Interviewer: What surface of the target does this binder cover?

Designer: The target is a VOC domain-containing protein, and the site takes in one face of a helix, the loop after it and the strand that follows. The binder is a nanobody. Every structure and binding effect discussed here is inferred by computation, not measured.

Interviewer: The target sequence is: MRNEGETPVFRYAHTNIVARDSERLIRFYKEVFHCKSIGETRDLRGPWLDELTGLSGAHITGEHLCLPGYGDDHPTLEIFSYDDMAERGERRVNSCGLAHLAFEVDDVEETLDRVLKAGGCQVGRVVAAEYPGRRAVFVYAGDPEGNIIELQSWRKTDTK

The starting nanobody, numbered sequentially along its chain like the target, is: EVQLVESGGGLVQPGGSLRLSCAASGFKFGGTLMSWVRQAPGKGLEWVADIYHNGNAKYYVDSVKGRFTISRDNAKKSLYLQMNSLRAEDTAVYYCARGLYTSGDEIYIKHRGQGTLVTVSS

The two are predicted to dock like this:
């Protein structure tokens, strides 16, 4: 715990997803994971953005989302669309690069059902794993645009 | 309501071929990992094959590799199993399955159909 008066050296600000349809993808994370918009909808353009991105005529729309389970001092999930986007190839769980987001949830199977109803997909099987004093359930899923999500839940198996 | 209906089973000689079909309804088929499982007479369930939601990855139990091919048509909400070079040990009731769950060595099935019988006999 940080004392009052100490200045943080670093803090994690956000992870970004570039979406083909940012409005749909934002709705997905709000509905499934209870993320909430922070600030106003972004509508960014101009020479400064072109200098920042190295693109010509860049135009970005989207939002930042608060992630569940944290207080006011939290990183966000930033979901943007560009008017002119580069295509990406197929993403698998083992593709090089930024691979997946993970959410700890109360019930993996119930959350997976919500993922599917909201337009996502199931990548692998639901798996239960035993650890000393704990049991976990996992599944890899995908959002409506194929970004990989890990769902996990944990339960103590022998406490007091 | 989830419904899975298997068809295409029958009697075939060793070395023969069959193509099983599964018609799916009541869920988002195109987002779901789908499986074939089988149950030989007097035996427990055995996993046969998985196919990812878009068909981009397929996995098989070792005993059927190179002989069986799982496929899907998301527009028709259909799952298929092409079985070639059939052997007597492939005799089983075959089930189309959704929601396989693994815990240790155990598998569980959330939804399956009534099955279709494949008999491989001389």
């Amino acid at each position: 715990m940080r004392n009052e008066g100490e200045t943080p050296v670093f803090r994690y600000a956000h992870t970004n997803i570039v979406a083909r349809d940012s409005e749909r993808l934002i709705r997905f994370y709000k509905e499934v994971f209870h993320c909430k918009s922070i600030g106003e909808t972004r509508d960014l353009r101009g020479p400064w953005l072109d200098e920042l991105t190295g693109l010509s005529g860049a135009h970005i729309t989207g939002e930042h989302l608060c992630l569940p389970g944290y207080g006011d001092d939290h990183p966000t999930l930033e979901i943007f669309s560009y008017d002119d986007m580069a295509e990406r190839g197929e993403r698998r769980v083992n593709s090089c690069g930024l691979a997946h987001l993970a959410f700890e949830v109360d019930d993996v199977e119930e959350t997976l059902d919500r993922v599917l109803k909201a337009g996502g997909c199931q990548v692998g099987r639901v798996v239960a794993a035993e650890y000393p004093g704990r049991r976990a359930v996992f599944v890899y899923a995908g959002d409506p645009e194929g970004n990989i999500i890990e769902l996990q839940s944990w339960r103590k198996t022998d406490t007091k | 309501e989830v419904q899975l209906v298997e068809s295409g089973g029958g009697l075939v000689q060793p070395g023969g071929s069959l193509r099983l079909s599964c018609a799916a309804s009541g869920f988002k088929f195109g987002g779901t990992l789908m499986s074939w499982v089988r149950q030989a007479p007097g035996k427990g369930l055995e996993w046969v094959a998985d196919i990812y939601h878009n068909g981009n990855a397929k996995y098989y139990v070792d005993s059927v590799k190179g002989r069986f091919t799982i496929s899907r048509d998301n527009a028709k909400k259909s799952l298929y199993l092409q079985m070639n070079s059939l052997r007597a040990e492939d005799t089983a009731v075959y089930y189309c399955a959704r929601g396989l769950y693994t815990s240790g060595d155990e598998i569980y099935i959330k939804h399956r159909g009534q099955g279709t019988l494949v008999t491989v006999s001389s």

What does the binder mutation K28→P, in CDR1, do?

Designer: It is predicted to stabilize the complex greatly. With lysine, the nanobody cannot be placed reliably on the target. With proline it can, and P28 rests against L116 and K117 of the target's helix. Proline may stiffen CDR1 while removing a positive charge that would sit near K117. This candidate becomes the parent sequence, the one on which further mutations are made.

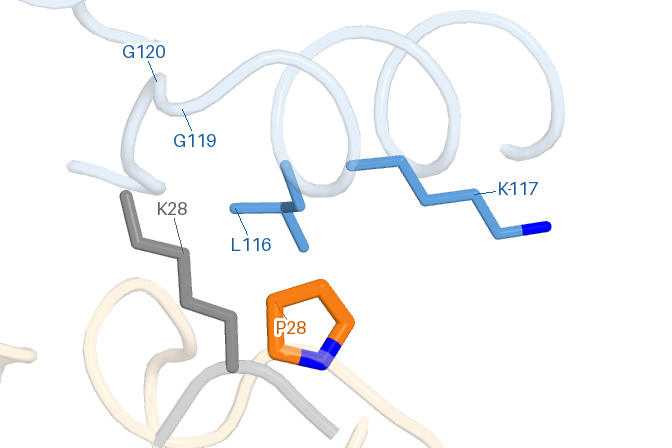
Binder mutation K28→P, with the old side chain in gray, the new one in orange and target residues, including L116 and K117, in blue. In every panel, a dashed line is a polar contact in that particular model; a bond that most other predictions lack is treated as absent in the text.

Interviewer: What about L33→Y in CDR1 together with L100→R in CDR3?

Designer: That candidate ranks far worse. In the parent, binder L33 lies against target Q122 and G124 and makes a backbone hydrogen bond to Q122, while binder L100 leans on target R125. After the mutations, no dependable binding arrangement emerges. Tyrosine may crowd the loop and arginine may repel R125, but their effects cannot be separated.

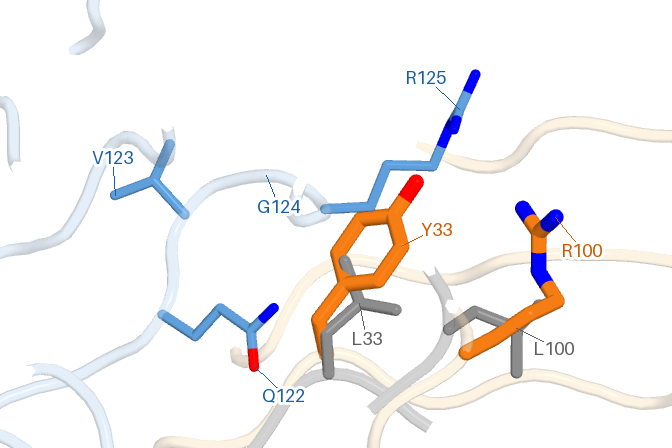
Binder mutations L33→Y and L100→R, with target Q122, V123, G124 and R125.

Interviewer: How does Y101→L, in CDR3, fare?

Designer: It is predicted to be advantageous and joins the parent sequence. Tyrosine touches target V126 and A128, whereas leucine touches only V126. An aliphatic side chain is a reasonable partner for valine, though the contacts alone do not explain the gain.

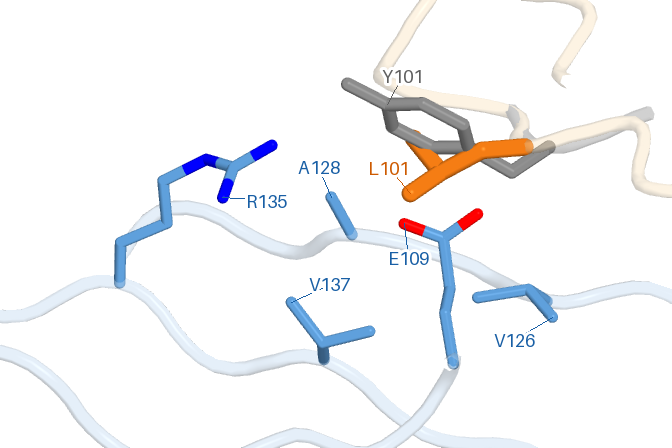
Binder mutation Y101→L, with target residues including V126 and A128.

Interviewer: And Y52→Q with N54→D, both in CDR2?

Designer: The pair ranks better, and both are carried forward. Glutamine keeps tyrosine's hydrogen bond to the backbone of target V123 but gives up the packing against it. At binder position 54, a hydrogen bond to target E90 is replaced by two neighbouring negative charges. That looks unfavorable, so the reason for the improvement is unclear, and neither mutation can take the credit alone.

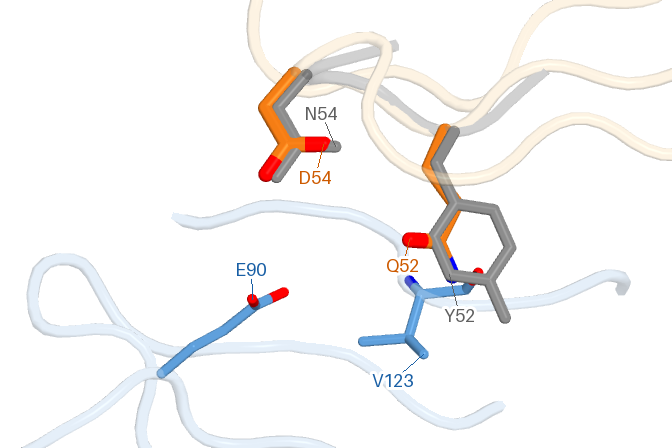
Binder mutations Y52→Q and N54→D, with target E90 and V123.

Interviewer: Suppose H53→L in CDR2 is combined with L101→F in CDR3.

Designer: The result is expected to be a much weaker binder, so the parent stays. Leucine meets target C121, as histidine does. Phenylalanine reaches beyond target V126 to V127, A128 and V137, but the hydrogen bond from binder T102 to target R125 disappears. Either mutation could be responsible, and the wider hydrophobic contact does not rescue the pair.

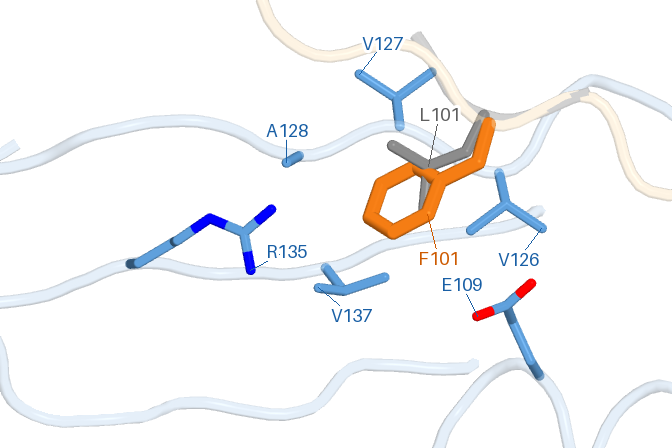
Binder mutation L101→F, with target residues including V126, V127, A128 and V137.

Interviewer: What happens with T102→Y in CDR3?

Designer: It is predicted to destabilize the complex. The backbone at this position still pairs with the backbone of target V126 and A128, and binder L101 gains contact with V127 and A128. However, tyrosine merely lies against target R125, where threonine makes a hydrogen bond. That bond seems to be worth more than the added packing.

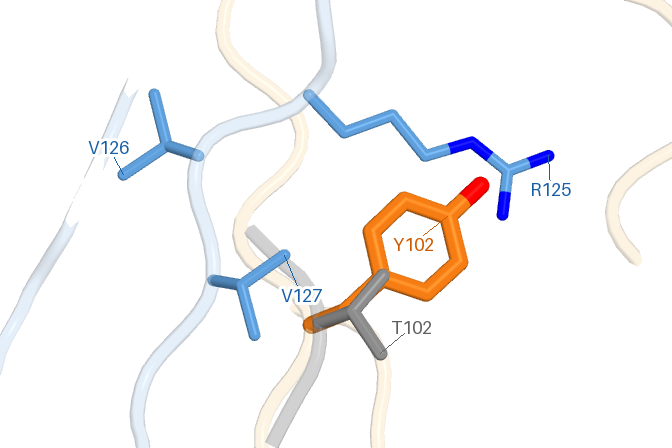
Binder mutation T102→Y, with target R125, V126 and V127.

Interviewer: And G99→K, in the same loop?

Designer: It ranks worse than the parent sequence. Glycine only grazes target E109, while lysine lies along it and forms a salt bridge with target D113. Meanwhile, binder K110 loses its own bridge to D113, and binder T102 trades its hydrogen bond with target R125 for simple contact. The new charge appears to displace an existing partner, with little to show for it.

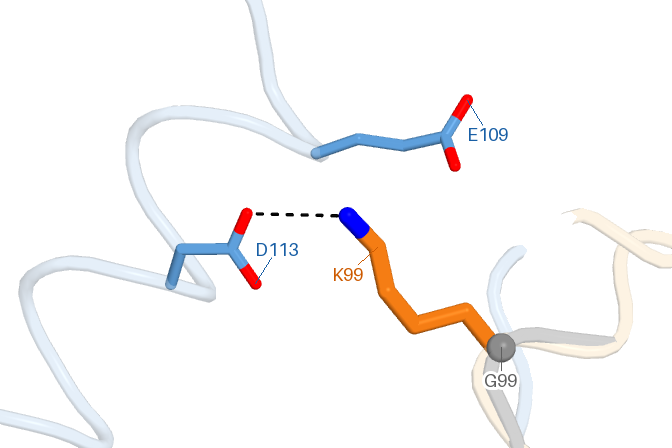
Binder mutation G99→K, with target E109 and D113.

Interviewer: How do L100→K and L101→Y do together in CDR3?

Designer: They are predicted to be very damaging. Binder L100 rests on target R125 and shares a backbone hydrogen bond with V126. Lysine still touches R125 but puts a positive charge beside it, and the backbone bond is lost, as is the bond from binder T102 to R125. Tyrosine keeps target V126 and adds A128, V137 and a hydrogen bond to R135, yet it has already ranked below leucine here. Charge repulsion plausibly adds to that cost.

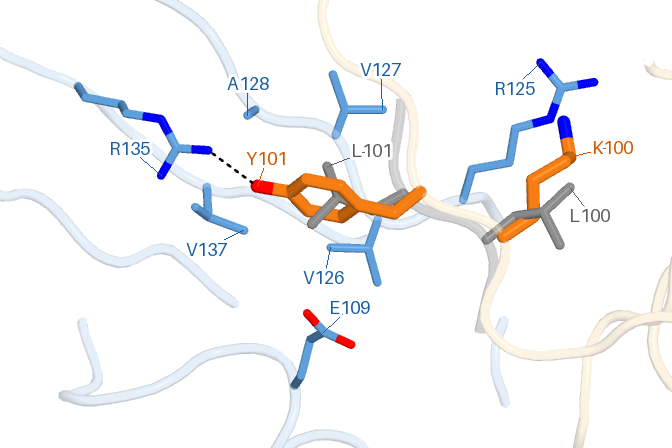
Binder mutations L100→K and L101→Y, with target residues including R125, V126, A128 and R135.

Interviewer: Back in CDR1, what does P28→L do?

Designer: It ranks far worse. Proline contacts both L116 and K117 on the target's helix, and leucine keeps only K117. Binder T102 also slips from hydrogen bonding with target R125 to just touching it. Since both leucine and lysine trail proline by so much, the ring's shape or rigidity probably matters beyond its lack of charge.

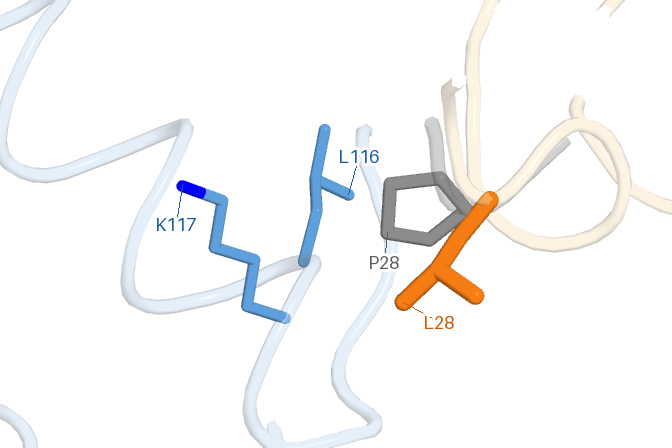
Binder mutation P28→L, with target L116 and K117.

Interviewer: What about L101→E in CDR3?

Designer: This candidate is expected to be a weaker binder. Glutamate preserves the contact with target V126 and gains a salt bridge to R135, but it also approaches the negative E109, and binder T102 loses its bond to target R125. With target charges of both signs nearby, neutral leucine may be the easier fit.

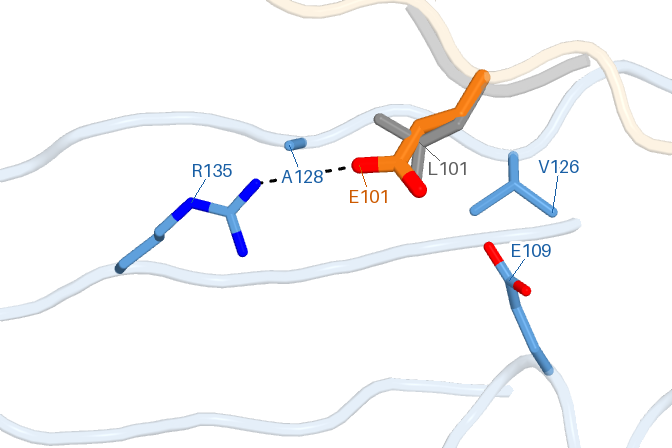
Binder mutation L101→E, with target E109, V126, A128 and R135.

Interviewer: And T32→Y in CDR1, paired with Q52→H in CDR2?

Designer: Together they are predicted to destabilize the complex severely. Threonine only brushes target L116 and Q122, while tyrosine sits against L116 and hydrogen bonds to D113. Histidine retains the bond to the target's V123 backbone and adds packing there. The visible loss is the hydrogen bond from binder T102 to target R125, which becomes a plain contact, but that hardly explains so large a drop.

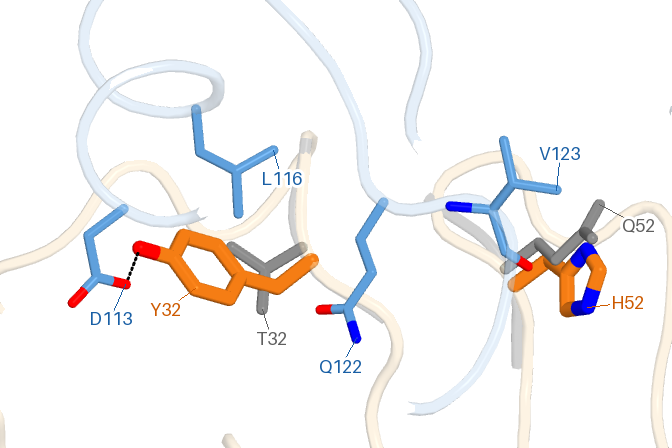
Binder mutations T32→Y and Q52→H, with target D113, L116, Q122 and V123.

Interviewer: What does G31→M do in CDR1?

Designer: It is predicted to be highly damaging. Glycine makes a backbone-to-backbone hydrogen bond with target Q122. Methionine instead meets target G146 and I148, and the nanobody shifts. Binder P28 leaves the helix for target C121 and P144, and binder L33 loses its bond to Q122. The original arrangement probably lacks room for this side chain.

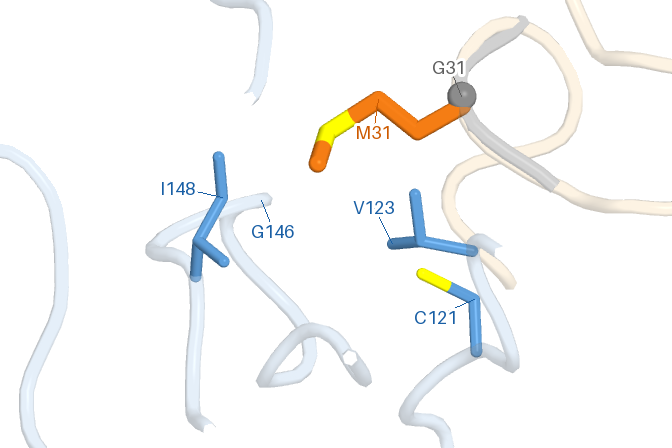
Binder mutation G31→M, with the old binder laid onto the new pose and target C121, V123, G146 and I148 drawn.

Interviewer: And G31→F?

Designer: It too ranks far worse. Where glycine bonds to target Q122, phenylalanine leaves the nanobody with no trustworthy placement, so there are no new contacts to interpret. This fits the idea that CDR1 must approach the target's loop very closely.

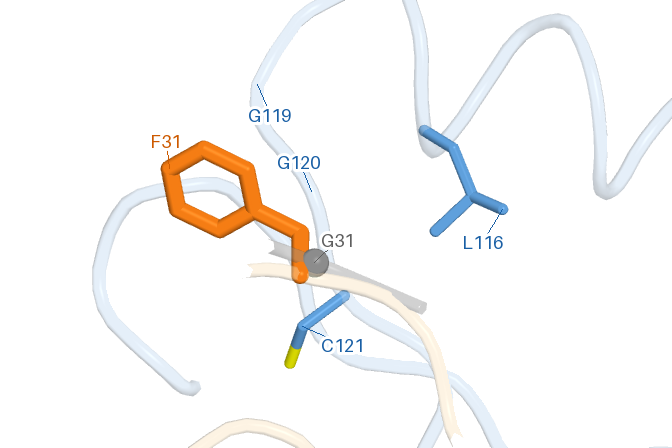
Binder mutation G31→F, with target L116, G119, G120 and C121.

Interviewer: What if G31→N comes with T102→W in CDR3?

Designer: A much weaker binder is expected. Asparagine keeps the backbone bond to target Q122, touches G120 and C121, and hydrogen bonds to the G120 backbone. Tryptophan preserves the strand pairing and lies on target R125 and V127, but lacks threonine's hydrogen bond. Other single mutations at both positions are unfavorable, so both changes may contribute.

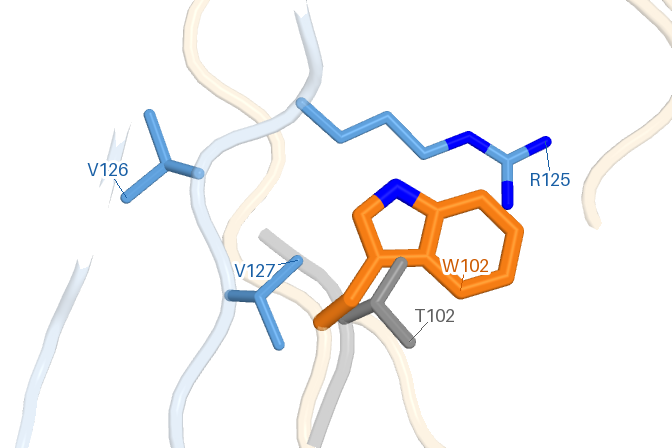
Binder mutation T102→W, with target R125, V126 and V127.

Interviewer: How does T102→L fare by itself?

Designer: It ranks worse. The backbone bonds to target V126 and A128 survive, but leucine has no hydroxyl to offer R125. Taken with tyrosine, this suggests that the position favors a short side chain with a well-placed polar group.

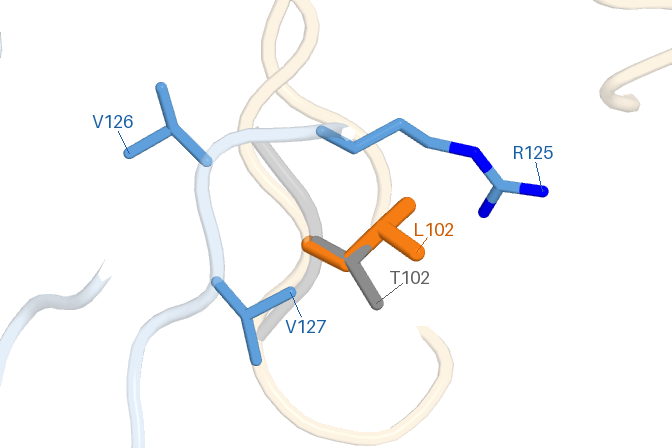
Binder mutation T102→L, with target R125, V126 and V127.

Interviewer: And H53→M, in CDR2?

Designer: It is predicted to destabilize the complex greatly. Methionine contacts target C121 just as histidine does, while binder T102 loses its bond to target R125. The earlier candidate with leucine here also does badly, so histidine's flat, polar ring may matter, although the local contacts do not show why.

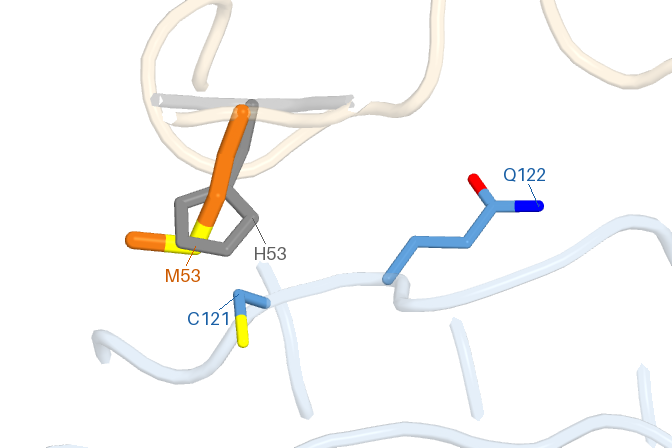
Binder mutation H53→M, with target C121 and Q122.

Interviewer: Which candidate ranks best overall?

Designer: The one carrying K28→P, Y52→Q, N54→D and Y101→L. It ranks far better than the start, and its interface is predicted with confidence. Its sequence is: EVQLVESGGGLVQPGGSLRLSCAASGFPFGGTLMSWVRQAPGKGLEWVADIQHDGNAKYYVDSVKGRFTISRDNAKKSLYLQMNSLRAEDTAVYYCARGLLTSGDEIYIKHRGQGTLVTVSS

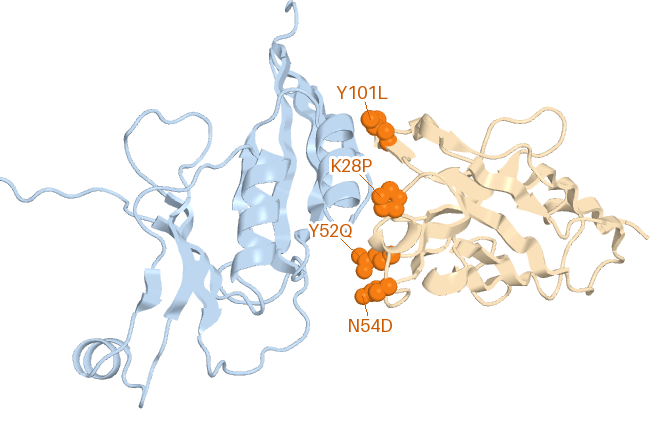
The whole final complex, with the target in pale blue, the binder in pale orange and the side chains that differ from the start as orange spheres.

Interviewer: What does this target want from a binder?

Designer: The predictions favor a close fit along its backbone. In CDR1, that means proline at 28 against target L116 and K117, with glycine at 31 and leucine at 33 bonding through their backbones to target Q122. In CDR2, they favor histidine at 53 against target C121, and glutamine at 52 bonding to target V123, though Q52 is supported only jointly with D54.

Along the target's strand, the preference is for leucines at binder positions 100 and 101 and threonine at 102. Target R125 is a hub, met by packing from binder W47 and L100, a salt bridge from D50 and a hydrogen bond from T102. Binder R98 and K110 supply positive partners for target D113, although these two, like W47 and D50, are never varied.

The predictions argue against bulk at binder position 31, positive charge at 99 or 100, and larger side chains that gain contact at the expense of the hydrogen bond to target R125.